Side-chain replacements in a helical minibinder against a DUF4440 domain protein

Target, a DUF4440 domain-containing protein from Actinomycetota: MDDVESVLLSLKEQALAATKRGDGEFYRGYVADDAVAIVPVGVFDKAGIVAAMSAPGGGFQSTSITDTRVKVLNDDTGIVTYVAEFPGRGSVFVTTVYVRRDGQWQGVLYQQTPLRAQA

Starting binder: NEIEKEIRALEAAYLYAAWQLYLGFIEFRRQTGGRNATREDLREFMEENREDFEGILGFMAELKRKIEELRKQ

Predicted starting complex, target first:
Amino acid sequence: MDDVESVLLSLKEQALAATKRGDGEFYRGYVADDAVAIVPVGVFDKAGIVAAMSAPGGGFQSTSITDTRVKVLNDDTGIVTYVAEFPGRGSVFVTTVYVRRDGQWQGVLYQQTPLRAQA
Amino acid sequence: NEIEKEIRALEAAYLYAAWQLYLGFIEFRRQTGGRNATREDLREFMEENREDFEGILGFMAELKRKIEELRKQ
């Protein structure tokens, strides 16, 4: 149980760092072949996620991450949530579902839920 | 086919990049405090954030070029 939480928190930090540096190749191993990302502008499959995450990092990325929580469902499934603030807009609630398959943890669902405070 | 799948992935990436650019212009709006913005206000904001704008705009241009090349196959 505690091992799963530590692994998933590490994956979250690695993904945030990869996003900042524009490392779309990191995402090839990080997300499952059946992964889906749901964001305000659309729904992306793995190829779309990898391509989108290859953008150069910069000032448009989140500048703070708060309220990180992990919910371990079993030895092979966990959910990480946090609040992210993006420059120039309000906050989004981020959810990532991870599964372990063949000894490998990968994200299968990523969702951004805009929070009410957007103006 | 595989070419069409690749085009769709690049189009998705282009859409997401455009969303990030839009967020940059929302920040510009916030900084002007709701007053009527001038072209000089926008120029100054873009210059202050030049690396961010150049990065995302360059990425979008590369995606557009690649999509166009794939469509010619």

The site combines a target helix (around Ala47 to Met53), neighboring strands, and loops bearing Pro40, Val41, Phe60 and Gly88. The starting binder lays its first helix across target Val41, Phe44, Ala51 and Ala52 toward Arg89, while its second helix meets the loop from Ser54 to Phe60. All structures and binding effects described here are computed, and none is measured. Replacements are made in the binder, and each variant is built on and compared with the incumbent, the best design up to that point.

W19Y+N49Y+F59Q makes predicted binding stronger and becomes the incumbent. In the first helix, Tyr19 keeps the tryptophan's contacts with target Pro40 and Val41, adds Val39 and Pro114, and hydrogen-bonds to Gln112. In the second, Tyr49 reaches target Pro87 and Gly88, where asparagine had no steady contact, while Gln59 retains only Ala55 of the phenylalanine's partners. The added aromatic packing and hydrogen bonding plausibly help, but the binder also shifts position, and no single replacement can be credited.

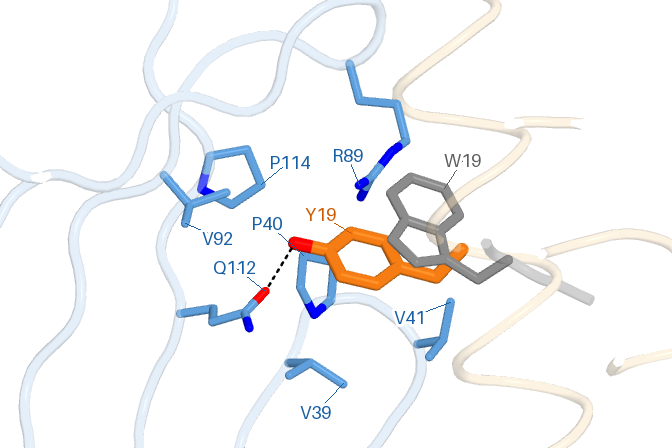
W19Y beside target Val39, Pro40, Val41, Gln112 and Pro114, with the old side chain gray, the new one orange and target residues blue. The close-ups each come from a single predicted structure, whose polar contacts are dashed; the description keeps to bonds found in a majority of the models.

Y19W+E27D+Y49F underperforms in silico by a wide margin and is dropped. Trp19 still hydrogen-bonds to target Gln112 but leaves Val39. The shorter Asp27, in the first helix, trades packing against target Gly88 and Arg89 for a backbone hydrogen bond to Gly88, and Phe49 touches only Pro87. Several small losses may add up, despite the conservative chemistry.

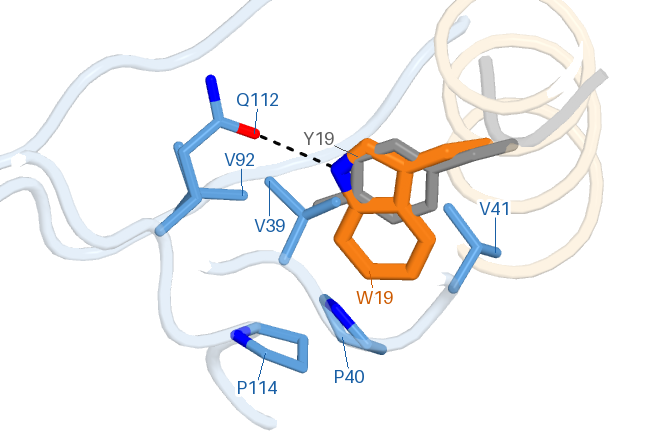
Y19W with target Val39, Pro40, Val41, Gln112 and Pro114.

For Q20M+I26M+F45Y the predicted effect is positive, and all three replacements are carried forward. Position 20, in the first helix, gives up a hydrogen bond to target Arg89 and instead rests against Phe60 and Phe86, aromatic rings well suited to a flexible, nonpolar methionine. Tyr45, in the second helix, keeps its contact with target Gly88 and adds a hydrogen bond to that residue's backbone. Position 26 has no steady partner before or after, so the other two are the likelier contributors.

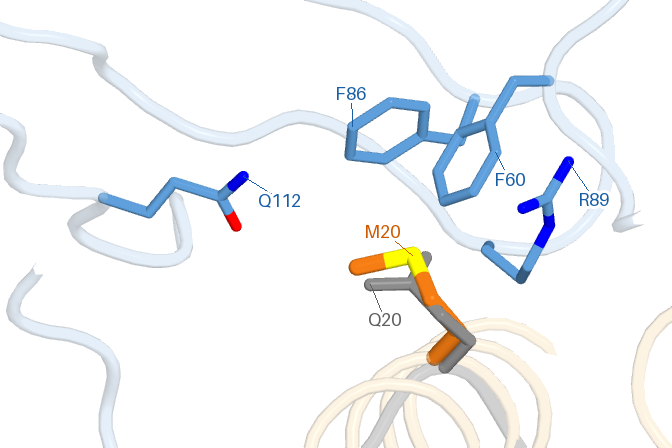
Q20M with target Phe60, Phe86, Arg89 and Gln112.

Predicted binding is much weaker with A12Y+Y19L+Y45F, which is not kept. No reliable complex is obtained, so only the old contacts offer clues. Leu19 and Phe45 cannot make the tyrosines' hydrogen bonds to target Gln112 and Gly88, and Tyr12 may crowd target Phe44, which alanine already touches.

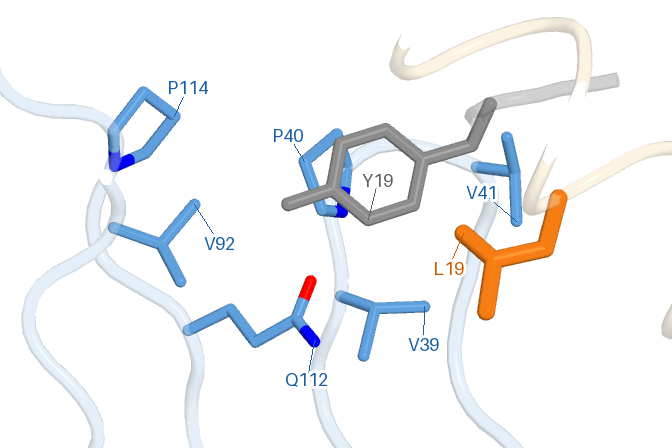
Y19L with target Val39, Pro40, Val41 and Gln112.

A12M+R30F+D52E leaves predicted binding about the same, and the incumbent stays. Met12 meets target Phe44 as alanine did, and Phe30, unlike the arginine it replaces, settles against target Arg116 and Ala119. In the second helix, Glu52 still touches target Arg89 but loses the aspartate's salt bridge, while binder Glu27 gains one with Arg116. Gains and losses may cancel.

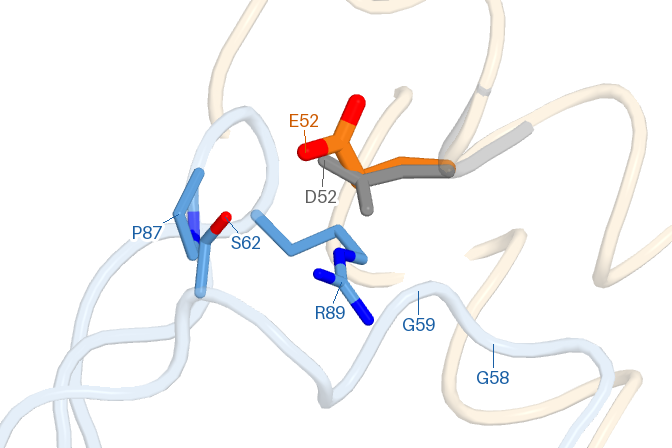
D52E with target Gly59, Pro87 and Arg89.

G58A outperforms the incumbent in silico and replaces it. This second-helix position has no steady target contact with either residue. Alanine favors helices more than glycine does, so the benefit may come from a steadier binder. Consistent with that, neighboring Gln59 gains a hydrogen bond to the backbone of target Ser54, although binder Tyr19 loses touch with target Val39 and Pro114.

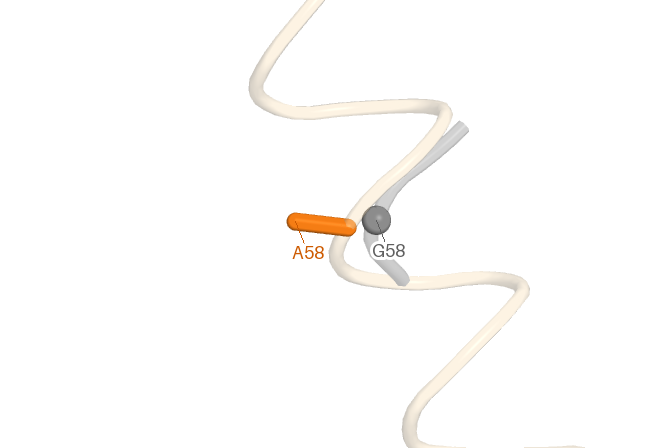
G58A, with no target residue close enough to be drawn.

The predicted effect of A9E+L15T+E51K is strongly negative, so it is discarded. Glu9 and Thr15, in the first helix, keep their predecessors' contacts with target Ala47 and Val41, and position 51 still only grazes target Gln61. Elsewhere, binder Ala13, Tyr16 and Asp52 lose packing against target Ala52, Val39 and Arg89, respectively. Placing polar groups against nonpolar partners is a plausible cost.

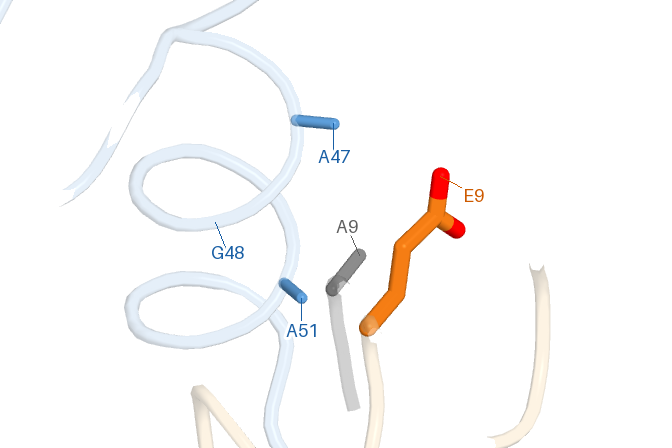
A9E with target Ala47, Gly48 and Ala51.

M20L+E51A+I56V also falls away, with far weaker predicted binding. Leu20 lies against target Arg89 instead of Phe60 and Phe86, suggesting that hydrophobicity without methionine's reach is insufficient. In the second helix, Val56 only brushes the Arg89 that isoleucine packed against, and Ala51 gives up a marginal contact with target Gln61. Binder Tyr16 also leaves target Val39 and Phe60.

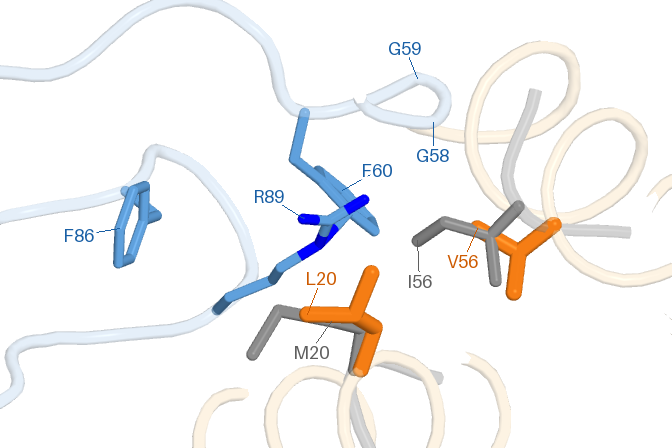
M20L and I56V with target Phe60, Phe86 and Arg89.

A13V+M20T+Y45L underperforms heavily in silico and is set aside. The modelled complex is too uncertain to read. Branched Val13 may not fit where alanine sat against target Ala51 and Ala52, Thr20 is probably too short for target Phe60 and Phe86, and Leu45 lacks the hydroxyl that bonded to target Gly88.

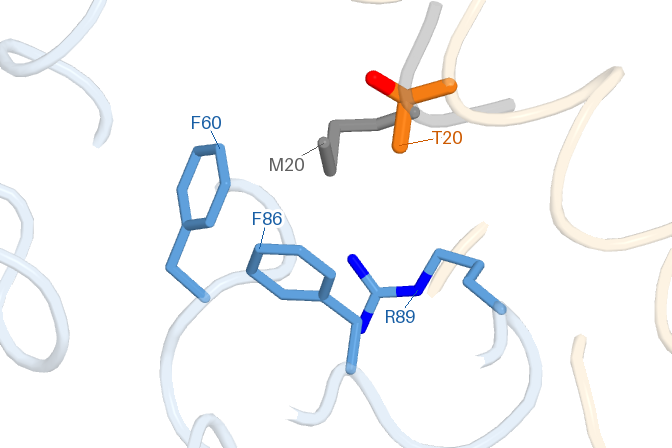
M20T, laid onto the incumbent's pose, with target Phe60, Phe86 and Arg89.

With Y19P, predicted binding is far weaker, and tyrosine stays. The model finds no convincing placement for the binder. Proline removes the ring that lay on target Pro40 and Val41 and the hydrogen bond to Gln112. Lacking a backbone amide hydrogen, it probably also distorts the first helix.

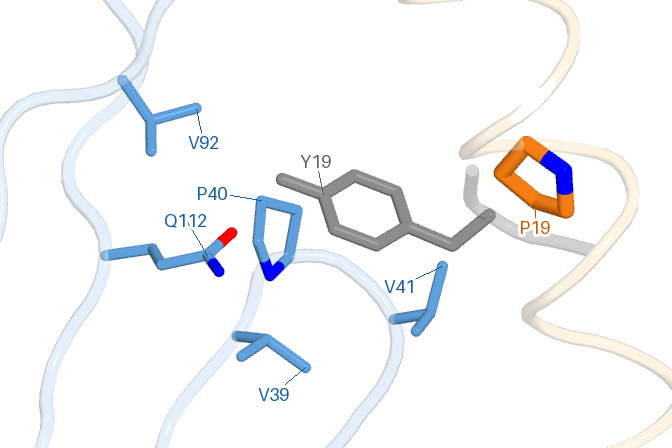
Y19P, laid onto the incumbent's pose, with target Pro40, Val41 and Gln112.

L10M+M20S+F53L has a large negative predicted effect and is not adopted. Again no dependable complex emerges. Binder Leu10 had only skimmed target Ala51, so likelier causes are Ser20, small and polar where methionine met target Phe60 and Phe86, and the loss of the Phe53 ring from beside target Arg89.

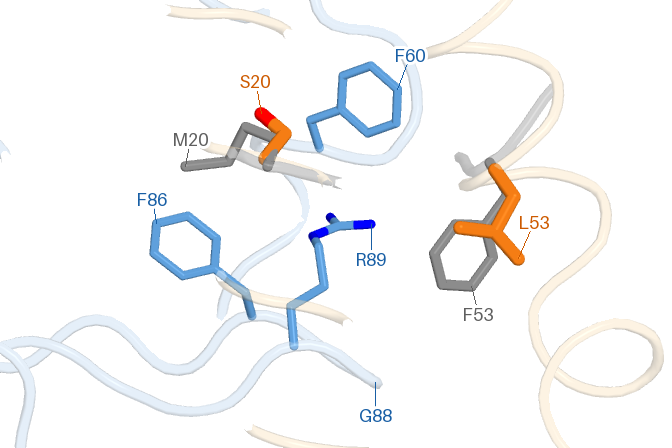
M20S and F53L with target Phe60, Phe86 and Arg89.

E27L on its own makes predicted binding much weaker, and glutamate is retained. Leucine still touches target Gly88 and Arg89 but not Gly90. Further away, binder Met20 loses target Phe86, and binder Gln59 loses its bond to Ser54. A long, acidic side chain may suit the surroundings of the positively charged Arg89, although Glu27 forms no salt bridge with it in the model.

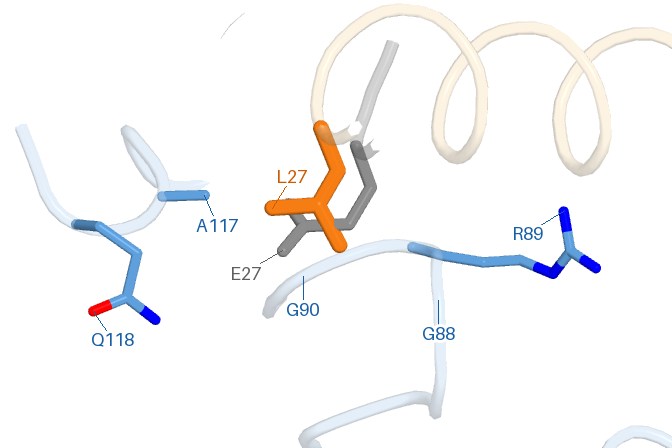
E27L with target Gly88, Arg89 and Gly90.

D52E, now tested alone, underperforms in silico and is rejected. Glutamate keeps the contact with target Gly59 but moves from Arg89 to Pro87, forfeiting the salt bridge, and the bond from binder Gln59 to target Ser54 disappears too. The charge is unchanged, so aspartate's shorter length probably positions it better. The earlier variant containing Glu52 lost the same bridge, and its other replacements may have masked the cost.

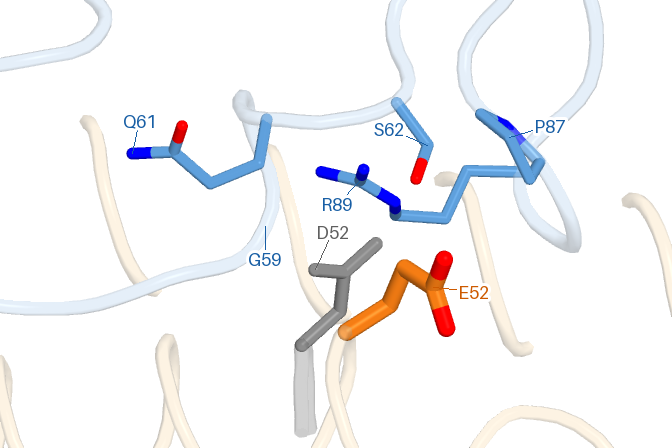
D52E with target Gly59, Pro87 and Arg89.

For L23K+E51D+Q59D the predicted effect is sharply negative, and the incumbent stands. No trustworthy binding arrangement is found. Lys23 would put a positive charge where leucine packed against target Arg89, and the shorter Asp59 cannot donate glutamine's side-chain hydrogen bond to the target backbone at Ser54. Position 51 had little contact to lose.

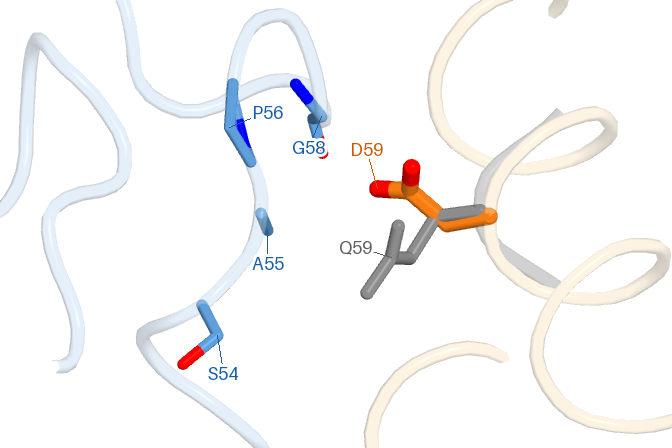
Q59D, laid onto the incumbent's pose, with target Ser54, Ala55 and Pro56.

R30D has an essentially neutral predicted effect and is not carried forward. Aspartate forms a salt bridge with target Arg116, where arginine had no steady contact. An ion pair at the edge of an interface may gain little over the same charges in water.

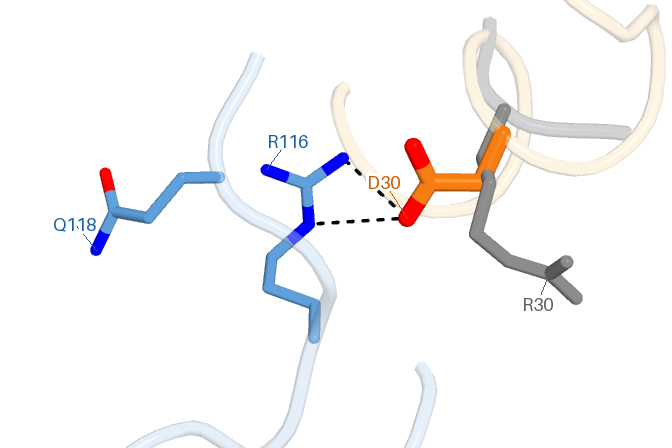
R30D with target Arg116 and Gln118.

Predicted binding is considerably weaker for L23M+E27K+E51D, which is dropped. Met23 adds target Gly90 to its Arg89 contact, Lys27 loses Gly90, and position 51 remains marginal. Binder Tyr16 loses target Ala52 and Met53, and binder Tyr19 its bond to Gln112. Repulsion between Lys27 and target Arg89 would fit the earlier results at position 27, though this variant does not isolate it.

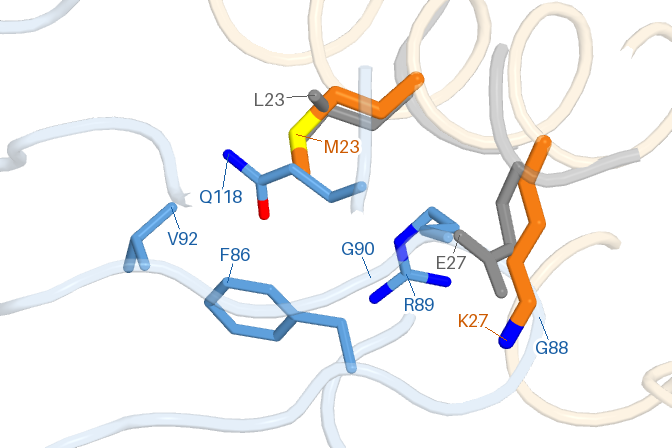
E27K and L23M with target Gly88, Arg89 and Gly90.

A13S underperforms markedly in silico, so alanine remains. Serine replaces nonpolar packing against target Ala51 and Ala52 with hydrogen bonds to their backbone. Contacts along the first helix rearrange, with binder Ala9, Tyr16 and Met20 losing target Ala47, Val39 and Phe60, respectively. The new bonds apparently do not repay burying a hydroxyl and disturbing a close fit.

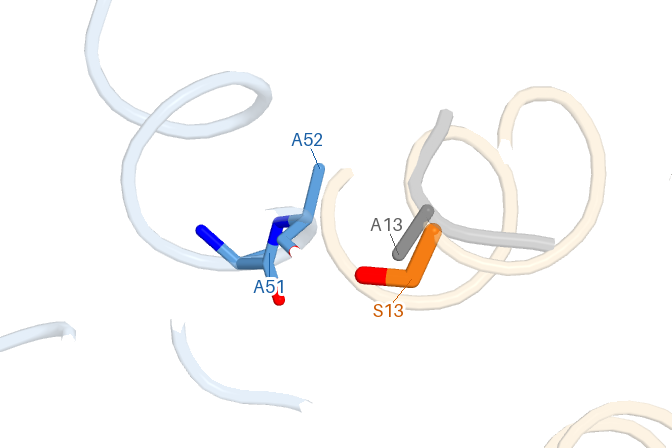
A13S with target Ala51 and Ala52.

The best design overall carries W19Y+Q20M+I26M+F45Y+N49Y+G58A+F59Q. Its predicted binding is far stronger than that of the starting binder, and its interface is modelled with confidence.

Final binder: NEIEKEIRALEAAYLYAAYMLYLGFMEFRRQTGGRNATREDLREYMEEYREDFEGILAQMAELKRKIEELRKQ

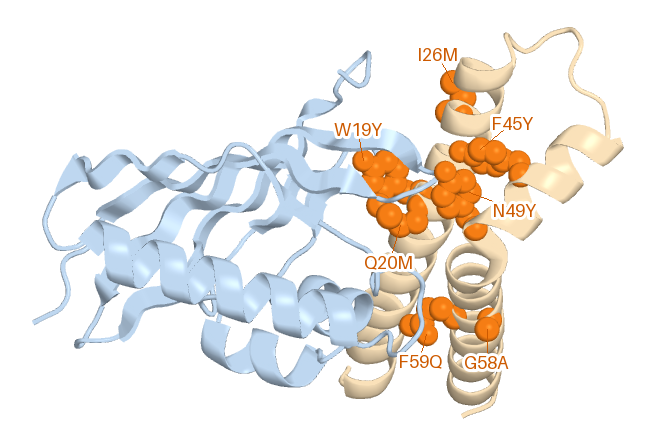
The final complex, with the target pale blue, the binder pale orange and side chains that differ from the start as orange spheres.

The predictions favor a first helix with small or nonpolar residues against the target's nonpolar surface: Ala9, Ala12 and especially Ala13 facing target Ala47, Phe44, Ala51 and Ala52, and Leu15 on Val41. Binder Tyr16, never varied, spans target Val39, Phe44, Ala52, Met53 and Phe60, and both it and Tyr19 hydrogen-bond to Gln112. Position 20 appears to need methionine's long, nonpolar side chain to reach target Phe60 and Phe86.

Around target Pro87 to Gly90, the predictions favor binder tyrosines at 45 and 49, hydrophobic Leu23, Phe53 and Ile56 against Arg89, glutamate at 27, and aspartate at 52 for the salt bridge. Helix-favoring Ala58 is preferred beside Gln59, which bonds to target Ser54. Of these preferences, single replacements support those at 13, 19, 27, 52 and 58, while the rest are inferred from contacts and combined changes. The predictions argue against proline within the first helix, polar groups on the nonpolar face, shorter side chains at 20 and positive charges near target Arg89, and they show no clear gain from reaching target Arg116.